# Editing a minibinder against a Methanoplanus zinc-binding protein

The target, a zinc-binding protein from Methanoplanus or possibly one domain of it: MTGNYIVTCSGVSSTGKLTTQAVNVFMHRNPGIFDGHFQISKPGITKDKAFLNAGNLLVIDGCSECCALKKLSASGCRDYLHIIATDAGILKRGMEDPNYSEIELLVGEIRNCCRKNL

The starting binder, a 70-residue minibinder: QSLPEQFAELFRGARDEAAAQELRAAFHSFFRRALDENDDDDEDREWLRNNYYNYYNFIYYLARERLARQ

Structure prediction before any mutation:
Amino acid sequence: MTGNYIVTCSGVSSTGKLTTQAVNVFMHRNPGIFDGHFQISKPGITKDKAFLNAGNLLVIDGCSECCALKKLSASGCRDYLHIIATDAGILKRGMEDPNYSEIELLVGEIRNCCRKNL
Amino acid sequence: QSLPEQFAELFRGARDEAAAQELRAAFHSFFRRALDENDDDDEDREWLRNNYYNYYNFIYYLARERLARQ
């Protein structure tokens, strides 16, 4: 299947919530760049046919544990672009809510990645 | 019109920050009650709670951004 897709960690930690909320904001502001969004924390996602057949992947992990990348790798070997929120200077703060500056920072990182590669 | 779209429309109509915060609190209470019948480690229920939490916080974020531009 062709197209551009985002895969997020979407866990319950601050940086996990951040991946989901930042992608929601990005896709709202930039319709048409990505054709879909998969949350790796969704039960059964690794057997979902749309996920397995999705085209170009941008994987966004909240932290260096790389939960999204690990599950993607377990479902098969696929090419991807990868962003880790903590590599951009965002701190993992337990289960706290993402703040708005963190959301905007990660949105900016997604935009920069798209500009360089898409 | 789906339920998430109806909630998003209510947020677009909020006239100030206090109204938007009240809507956010109402969503939180509604979805907590709606999903509170789950057993302990029901993975599907936990994911749904987090997914709805992220959704209404996203819609709240958009409402705040709009109000700040006024």

The target's site includes helical residues Lys17, Thr20, Gln21, Asn24, Val25, His28, Arg29, Tyr100, Ile103 and Glu104, strand residue Gln39, and loop residues Ser10, Gly11, Val12, Ser41, Lys42, Pro43 and Asp97. The binder faces it mainly with helix 3.

All structures and outcomes here are computed predictions, and none has been confirmed by experiment. Each design edits the current lead, the best binder so far, and is compared with it.

## Phe58Pro, Leu62Ile and Arg64His

Problem: How does the starting binder fare with Phe58Pro, Leu62Ile and Arg64His, all in helix 3?

Solution: The design scores far below the start and has no reliable pose. Originally, Phe58 rests against the target's Asn24, Val25 and His28, Leu62 against His28, and Arg64 against Tyr100. Proline disrupts helices and is a natural suspect, but the edits cannot be judged separately.

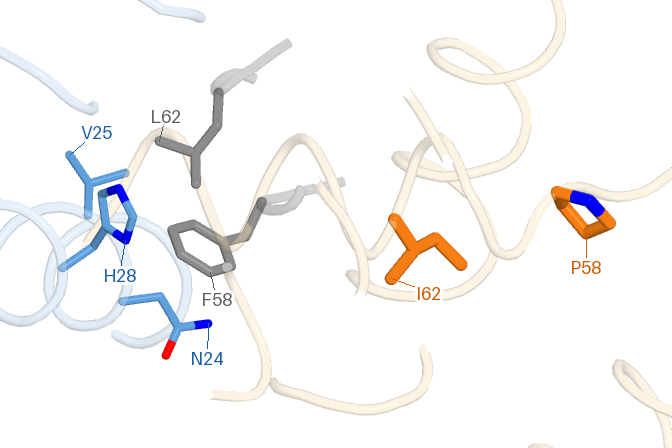
Phe58Pro and Leu62Ile, overlaid on the earlier pose near the target's Asn24, Val25 and His28, with old side chains gray, new ones orange and target residues blue. Throughout, dashed lines are the polar contacts of just the one model drawn; some don't hold up in repeat predictions, and the text doesn't count them.

## Ile59Leu

Problem: What follows from Ile59Leu, a swap between isomers in helix 3?

Solution: It scores above the start and becomes the current lead. Neither side chain makes steady contact with the target here. Nearby, the binder's Asn54 trades its packing and hydrogen bond with the target's Gln21 for a backbone hydrogen bond. The contacts do not explain the gain, though leucine generally suits helices better than β-branched isoleucine.

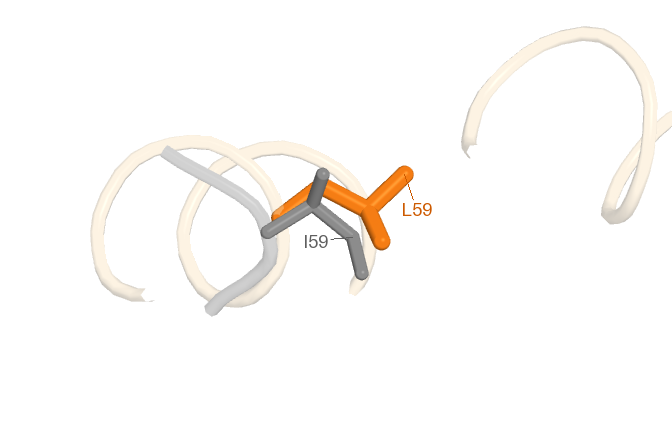
Ile59Leu, with no target residue close enough to draw.

## Trp47Tyr

Problem: What happens when Trp47Tyr puts a smaller aromatic ring in helix 3?

Solution: The design scores about level with the current lead, which stays. Tryptophan lies against the target's Gln39, Ser41, Lys42 and Pro43 and hydrogen-bonds to Gln39 and Ser41. Tyrosine loses those bonds but still covers Gln39, Lys42 and Pro43, suggesting that the packing matters more.

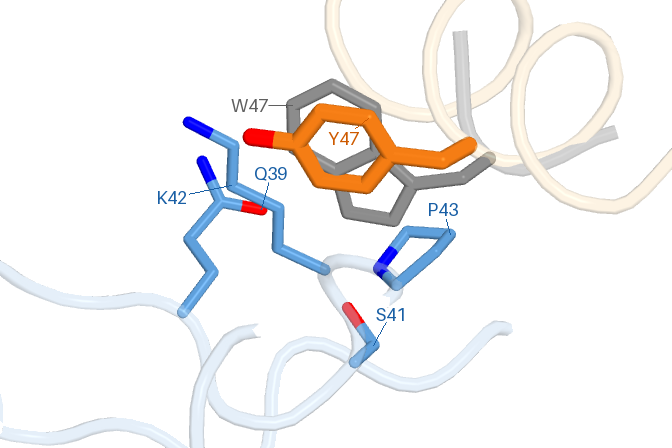
Trp47Tyr beside the target's Gln39, Ser41, Lys42 and Pro43.

## Leu62Ser

Problem: Leu62Ser makes a helix 3 side chain small and polar. What is the effect?

Solution: The score falls far below the current lead, and no convincing complex is predicted. Leucine lies against the target's His28. Serine offers little nonpolar surface to that ring and is a weaker helix former, either of which could explain the loss.

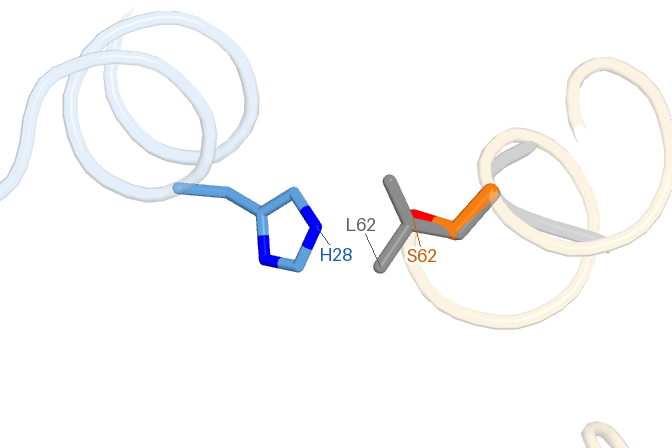
Leu62Ser, overlaid on the earlier pose beside the target's His28.

## Asn57Glu, Tyr61Gln and Arg64Gln

Problem: How does helix 3 respond to Asn57Glu, Tyr61Gln and Arg64Gln together?

Solution: This design lands far below the current lead, with its placement uncertain. In the lead, Asn57 only grazes the target's Gln21, while Arg64 packs against and hydrogen-bonds to Tyr100. The binder's Tyr61 sits against the target's Val25, Tyr100 and Ile103 and hydrogen-bonds to Glu104. Removing its ring from that hydrophobic patch is a plausible cause, though it is not tested alone.

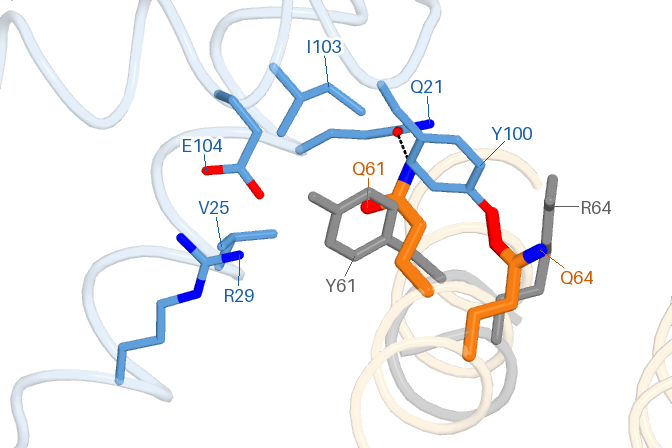
Tyr61Gln and Arg64Gln with the target's Gln21, Val25, Arg29, Tyr100, Ile103 and Glu104.

## Glu65Phe

Problem: What does Glu65Phe do near the end of helix 3?

Solution: It scores far below the current lead and leaves the pose unresolved. Glutamate forms a salt bridge with the target's Arg29, despite lying near the like-charged Glu104. Phenylalanine removes that repulsion along with the bridge, so the charge pair probably matters more, or the ring fits poorly.

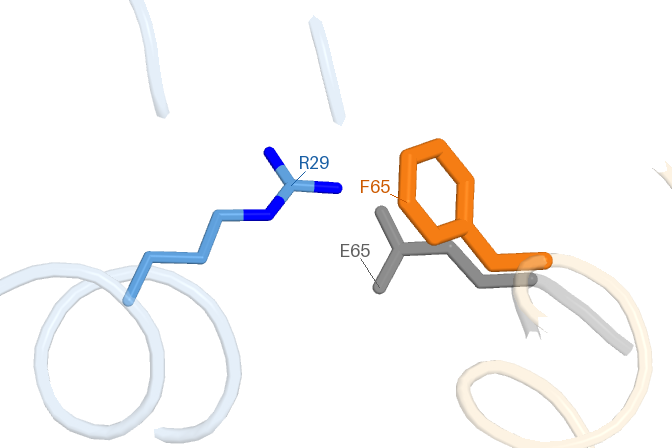
Glu65Phe beside the target's Arg29.

## Asn50Gly and Leu62Phe

Problem: Where do Asn50Gly and Leu62Phe, both in helix 3, leave the binder?

Solution: Far below the current lead, without a dependable pose. Asn50 hydrogen-bonds to the backbone of the target's Ser10 and touches Val12. Glycine can do neither with a side chain and tends to loosen helices, while phenylalanine may crowd the target's His28, where Leu62 rests. Either edit could be responsible.

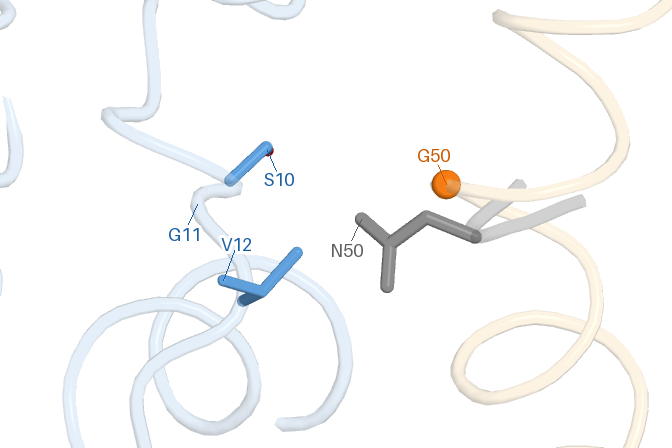
Asn50Gly, overlaid on the earlier pose near the target's Ser10, Gly11 and Val12.

## Asp44Ser and Phe58Met

Problem: How do Asp44Ser and Phe58Met in helix 3 compare with the current lead?

Solution: The pair scores far below it, and the binder finds no clear placement. The edits replace Asp44, which touches the target's Pro43, and the ring lying across the target's Asn24, Val25 and His28. Serine is shorter and uncharged, and methionine is more flexible, but their effects cannot be separated.

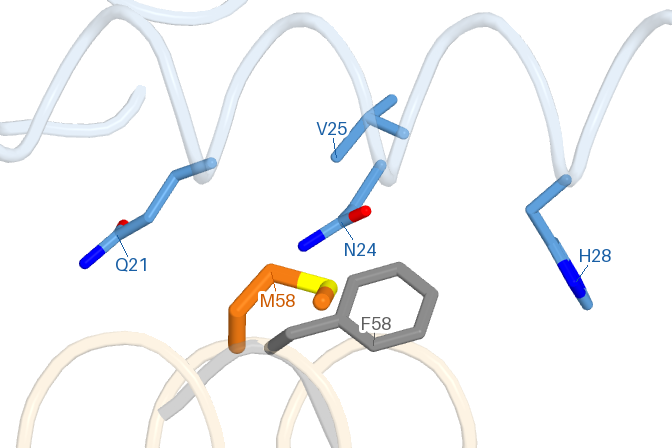
Phe58Met with the target's Gln21, Asn24, Val25 and His28.

## Arg24Ala, Asn51Asp and Arg64Leu

Problem: What comes of Arg24Ala in helix 2, combined with Asn51Asp and Arg64Leu in helix 3?

Solution: The design scores below the current lead. Ala24 gives up arginine's salt bridge with the target's Asp97. Asp51 keeps the hydrogen bond to the target's Gln39, while Leu64 still touches Tyr100 but cannot hydrogen-bond to it. The binder's Tyr61 also leaves the target's Ile103, and Asn54 regains its original contacts with Gln21. The lost polar contacts may contribute, as may the binder's more negative charge.

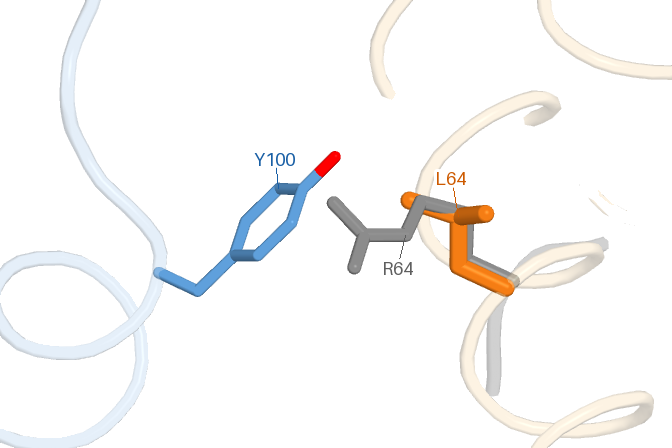
Arg64Leu beside the target's Tyr100.

## Tyr53Gln, Leu62Met and Glu65Lys

Problem: What is the result of Tyr53Gln, Leu62Met and Glu65Lys along helix 3?

Solution: It ends far below the current lead, with no trustworthy pose. Tyr53 lies against the target's Lys17 and Asp97, hydrogen-bonding to the latter, and Leu62 meets His28. Lysine at binder position 65 would face the target's Arg29 with a like charge. That fits the Glu65Phe result, although the other edits may share the blame.

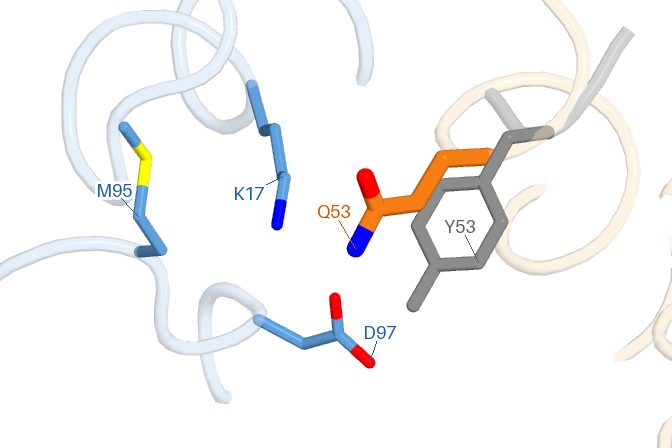
Tyr53Gln, overlaid on the earlier pose near the target's Lys17, Met95 and Asp97.

## Phe58Ala

Problem: Phe58Ala cuts a helix 3 side chain down to a methyl group. How does it score?

Solution: Above the current lead, which it replaces. The ring's contacts with the target's Asn24, Val25 and His28 give way to alanine resting on Gln21. The binder's Asn54 now packs against the target's Lys17 and Gln21, recovering its original hydrogen bond in place of the backbone one. Meanwhile, the binder's Asn50 leaves Val12 and Tyr53 leaves Lys17. A small, helix-favoring residue may let the helices settle together better.

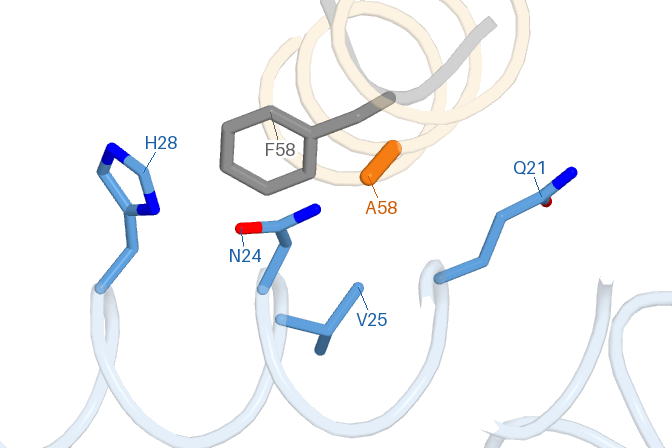
Phe58Ala with the target's Gln21, Asn24, Val25 and His28.

## Asn57Leu and Tyr60Leu

Problem: What happens with two new leucines in helix 3, Asn57Leu and Tyr60Leu?

Solution: The score drops far below the current lead, and the pose becomes unreliable. Asn57 only brushes the target's Gln21, and Tyr60 its Tyr100. Such light contacts do not explain so large a loss.

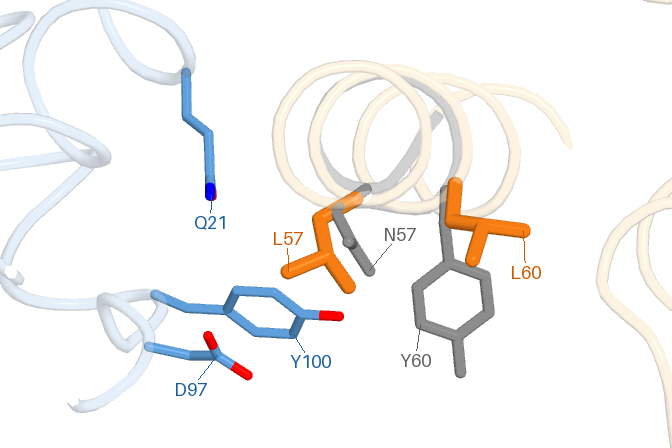
Asn57Leu and Tyr60Leu near the target's Gln21, Asp97 and Tyr100.

## Leu10Ala, Ala14Val and Trp47Tyr

Problem: How does the binder fare with Leu10Ala in helix 1, Ala14Val in a loop and Trp47Tyr in helix 3?

Solution: It scores above the current lead, and all three edits are kept. Positions 10 and 14 have no steady target contact before or after. Tyr47 covers the target's Gln39, Ser41, Lys42 and Pro43 but lacks tryptophan's hydrogen bond to Ser41. The binder's Tyr55 gains one to the target's His28. Since Trp47Tyr alone was neutral earlier, the other edits may be helping through the binder's fold.

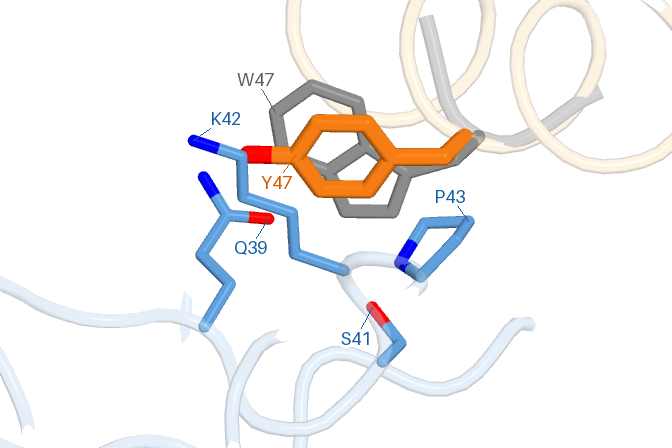
Trp47Tyr against the target's Gln39, Ser41, Lys42 and Pro43.

## Phe7Gln and Ala19Gln

Problem: What do Phe7Gln in helix 1 and Ala19Gln in helix 2 do together?

Solution: They lift the score above the current lead and are carried forward. Neither position steadily touches the target, before or after. The binder's Asn50 gains a hydrogen bond to the backbone of the target's Gly11, and Asn51 packs against Gln39, while Tyr55 loses its bond to His28. The benefit appears indirect and cannot be assigned to either glutamine.

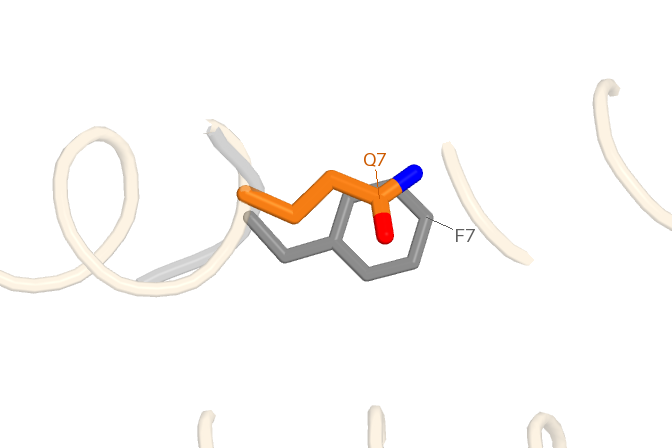
Phe7Gln, with no target residue near enough to show.

## Ala8Asp and Arg64Ala

Problem: What follows from Ala8Asp in helix 1 with Arg64Ala in helix 3?

Solution: The design comes in below the current lead. Asp8 hydrogen-bonds to the target's His28, which alanine only grazed, and the binder's Tyr53 regains Lys17. However, Ala64 hardly reaches the target's Tyr100, and the binder's Asn50 loses its bonds to the Ser10 and Gly11 backbone. The losses apparently outweigh the gains.

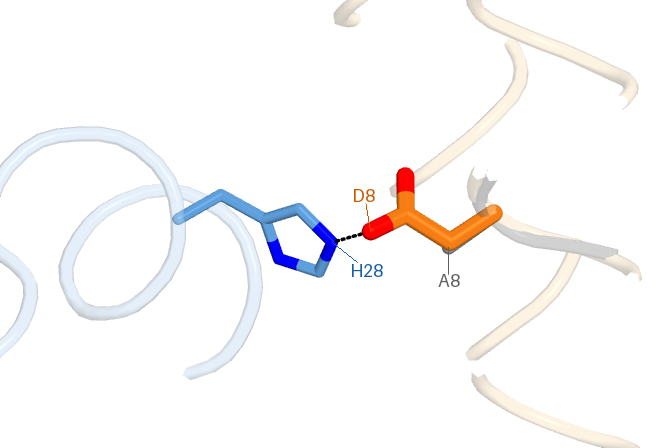
Ala8Asp beside the target's His28.

## Tyr47Trp

Problem: What happens when Tyr47Trp restores the original helix 3 residue?

Solution: It scores about even with the current lead, so tyrosine stays. Tryptophan keeps the packing against the target's Gln39, Lys42 and Pro43, adds Ser41, and hydrogen-bonds to Gln39 and Ser41. The binder's Asn51 stops packing against Gln39. Again, either ring seems to serve.

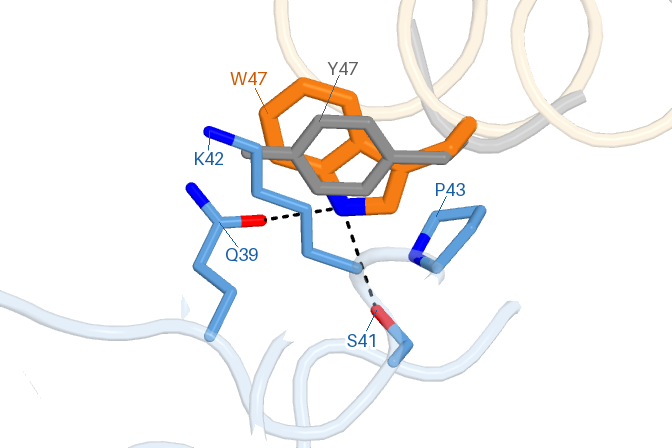
Tyr47Trp with the target's Gln39, Ser41, Lys42 and Pro43.

## Ala58Val

Problem: How does Ala58Val, which adds a little bulk to helix 3, compare?

Solution: It scores below the current lead. Valine reaches the target's Asn24 and Val25 as well as Gln21, and the binder's Asn50 regains Val12. Yet the binder's Asn51, Tyr55 and Leu59 lose their packing against the target's Gln39, Asn24 and His28, respectively. The branched side chain probably holds its neighbors away, and it suits a helix less well.

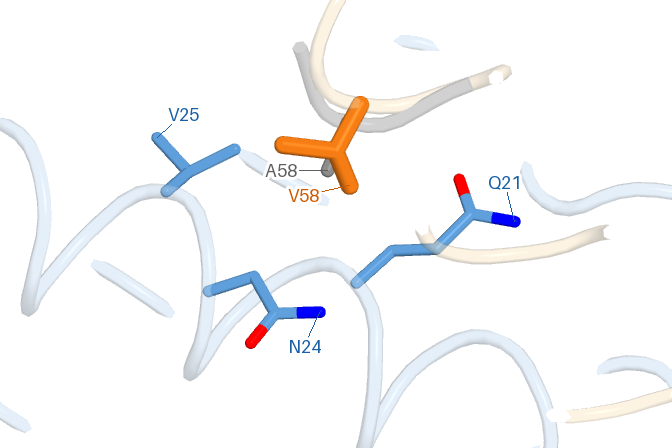
Ala58Val near the target's Gln21, Asn24 and Val25.

## What the target wants from a binder

The best design carries Phe7Gln, Leu10Ala, Ala14Val, Ala19Gln, Trp47Tyr, Phe58Ala and Ile59Leu. It scores far above the start, with a confidently predicted interface.

Its sequence: QSLPEQQAEAFRGVRDEAQAQELRAAFHSFFRRALDENDDDDEDREYLRNNYYNYYNALYYLARERLARQ

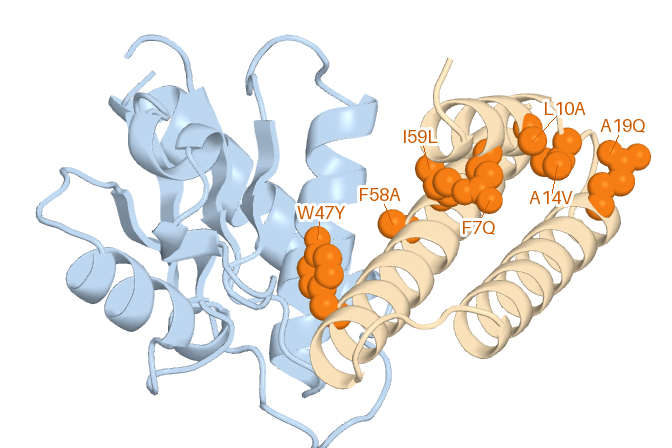
The final complex, with the target pale blue, the binder pale orange and side chains that differ from the start as orange spheres.

The predictions favor an interface carried by helix 3. Single edits support leucine at binder position 62, against the target's Val25 and His28, and glutamate at 65, paired with Arg29. Position 58 does best with alanine against the target's Gln21. Position 59 prefers leucine to isoleucine and ultimately meets the target's His28. At 47, either tyrosine or tryptophan can cover the target's Gln39, Lys42 and Pro43.

Other preferences are less certain because they rest on modelled contacts and combined edits. The binder's Tyr61 supplies a ring for the target's Val25, Tyr100 and Ile103 and a hydroxyl for Glu104. Its Tyr53 meets Asp97, and its Arg64 lies along Tyr100. Asparagines at 50, 51 and 54 hydrogen-bond to the target's Ser10–Gly11 backbone, Gln39 and Gln21, respectively.

The predictions argue against extra bulk at binder position 58, serine at 62, losing the negative charge at 65, and replacing Asn57 and Tyr60 together with leucine. Extra contacts at one position do not guarantee a better predicted design, and edits away from the interface can help.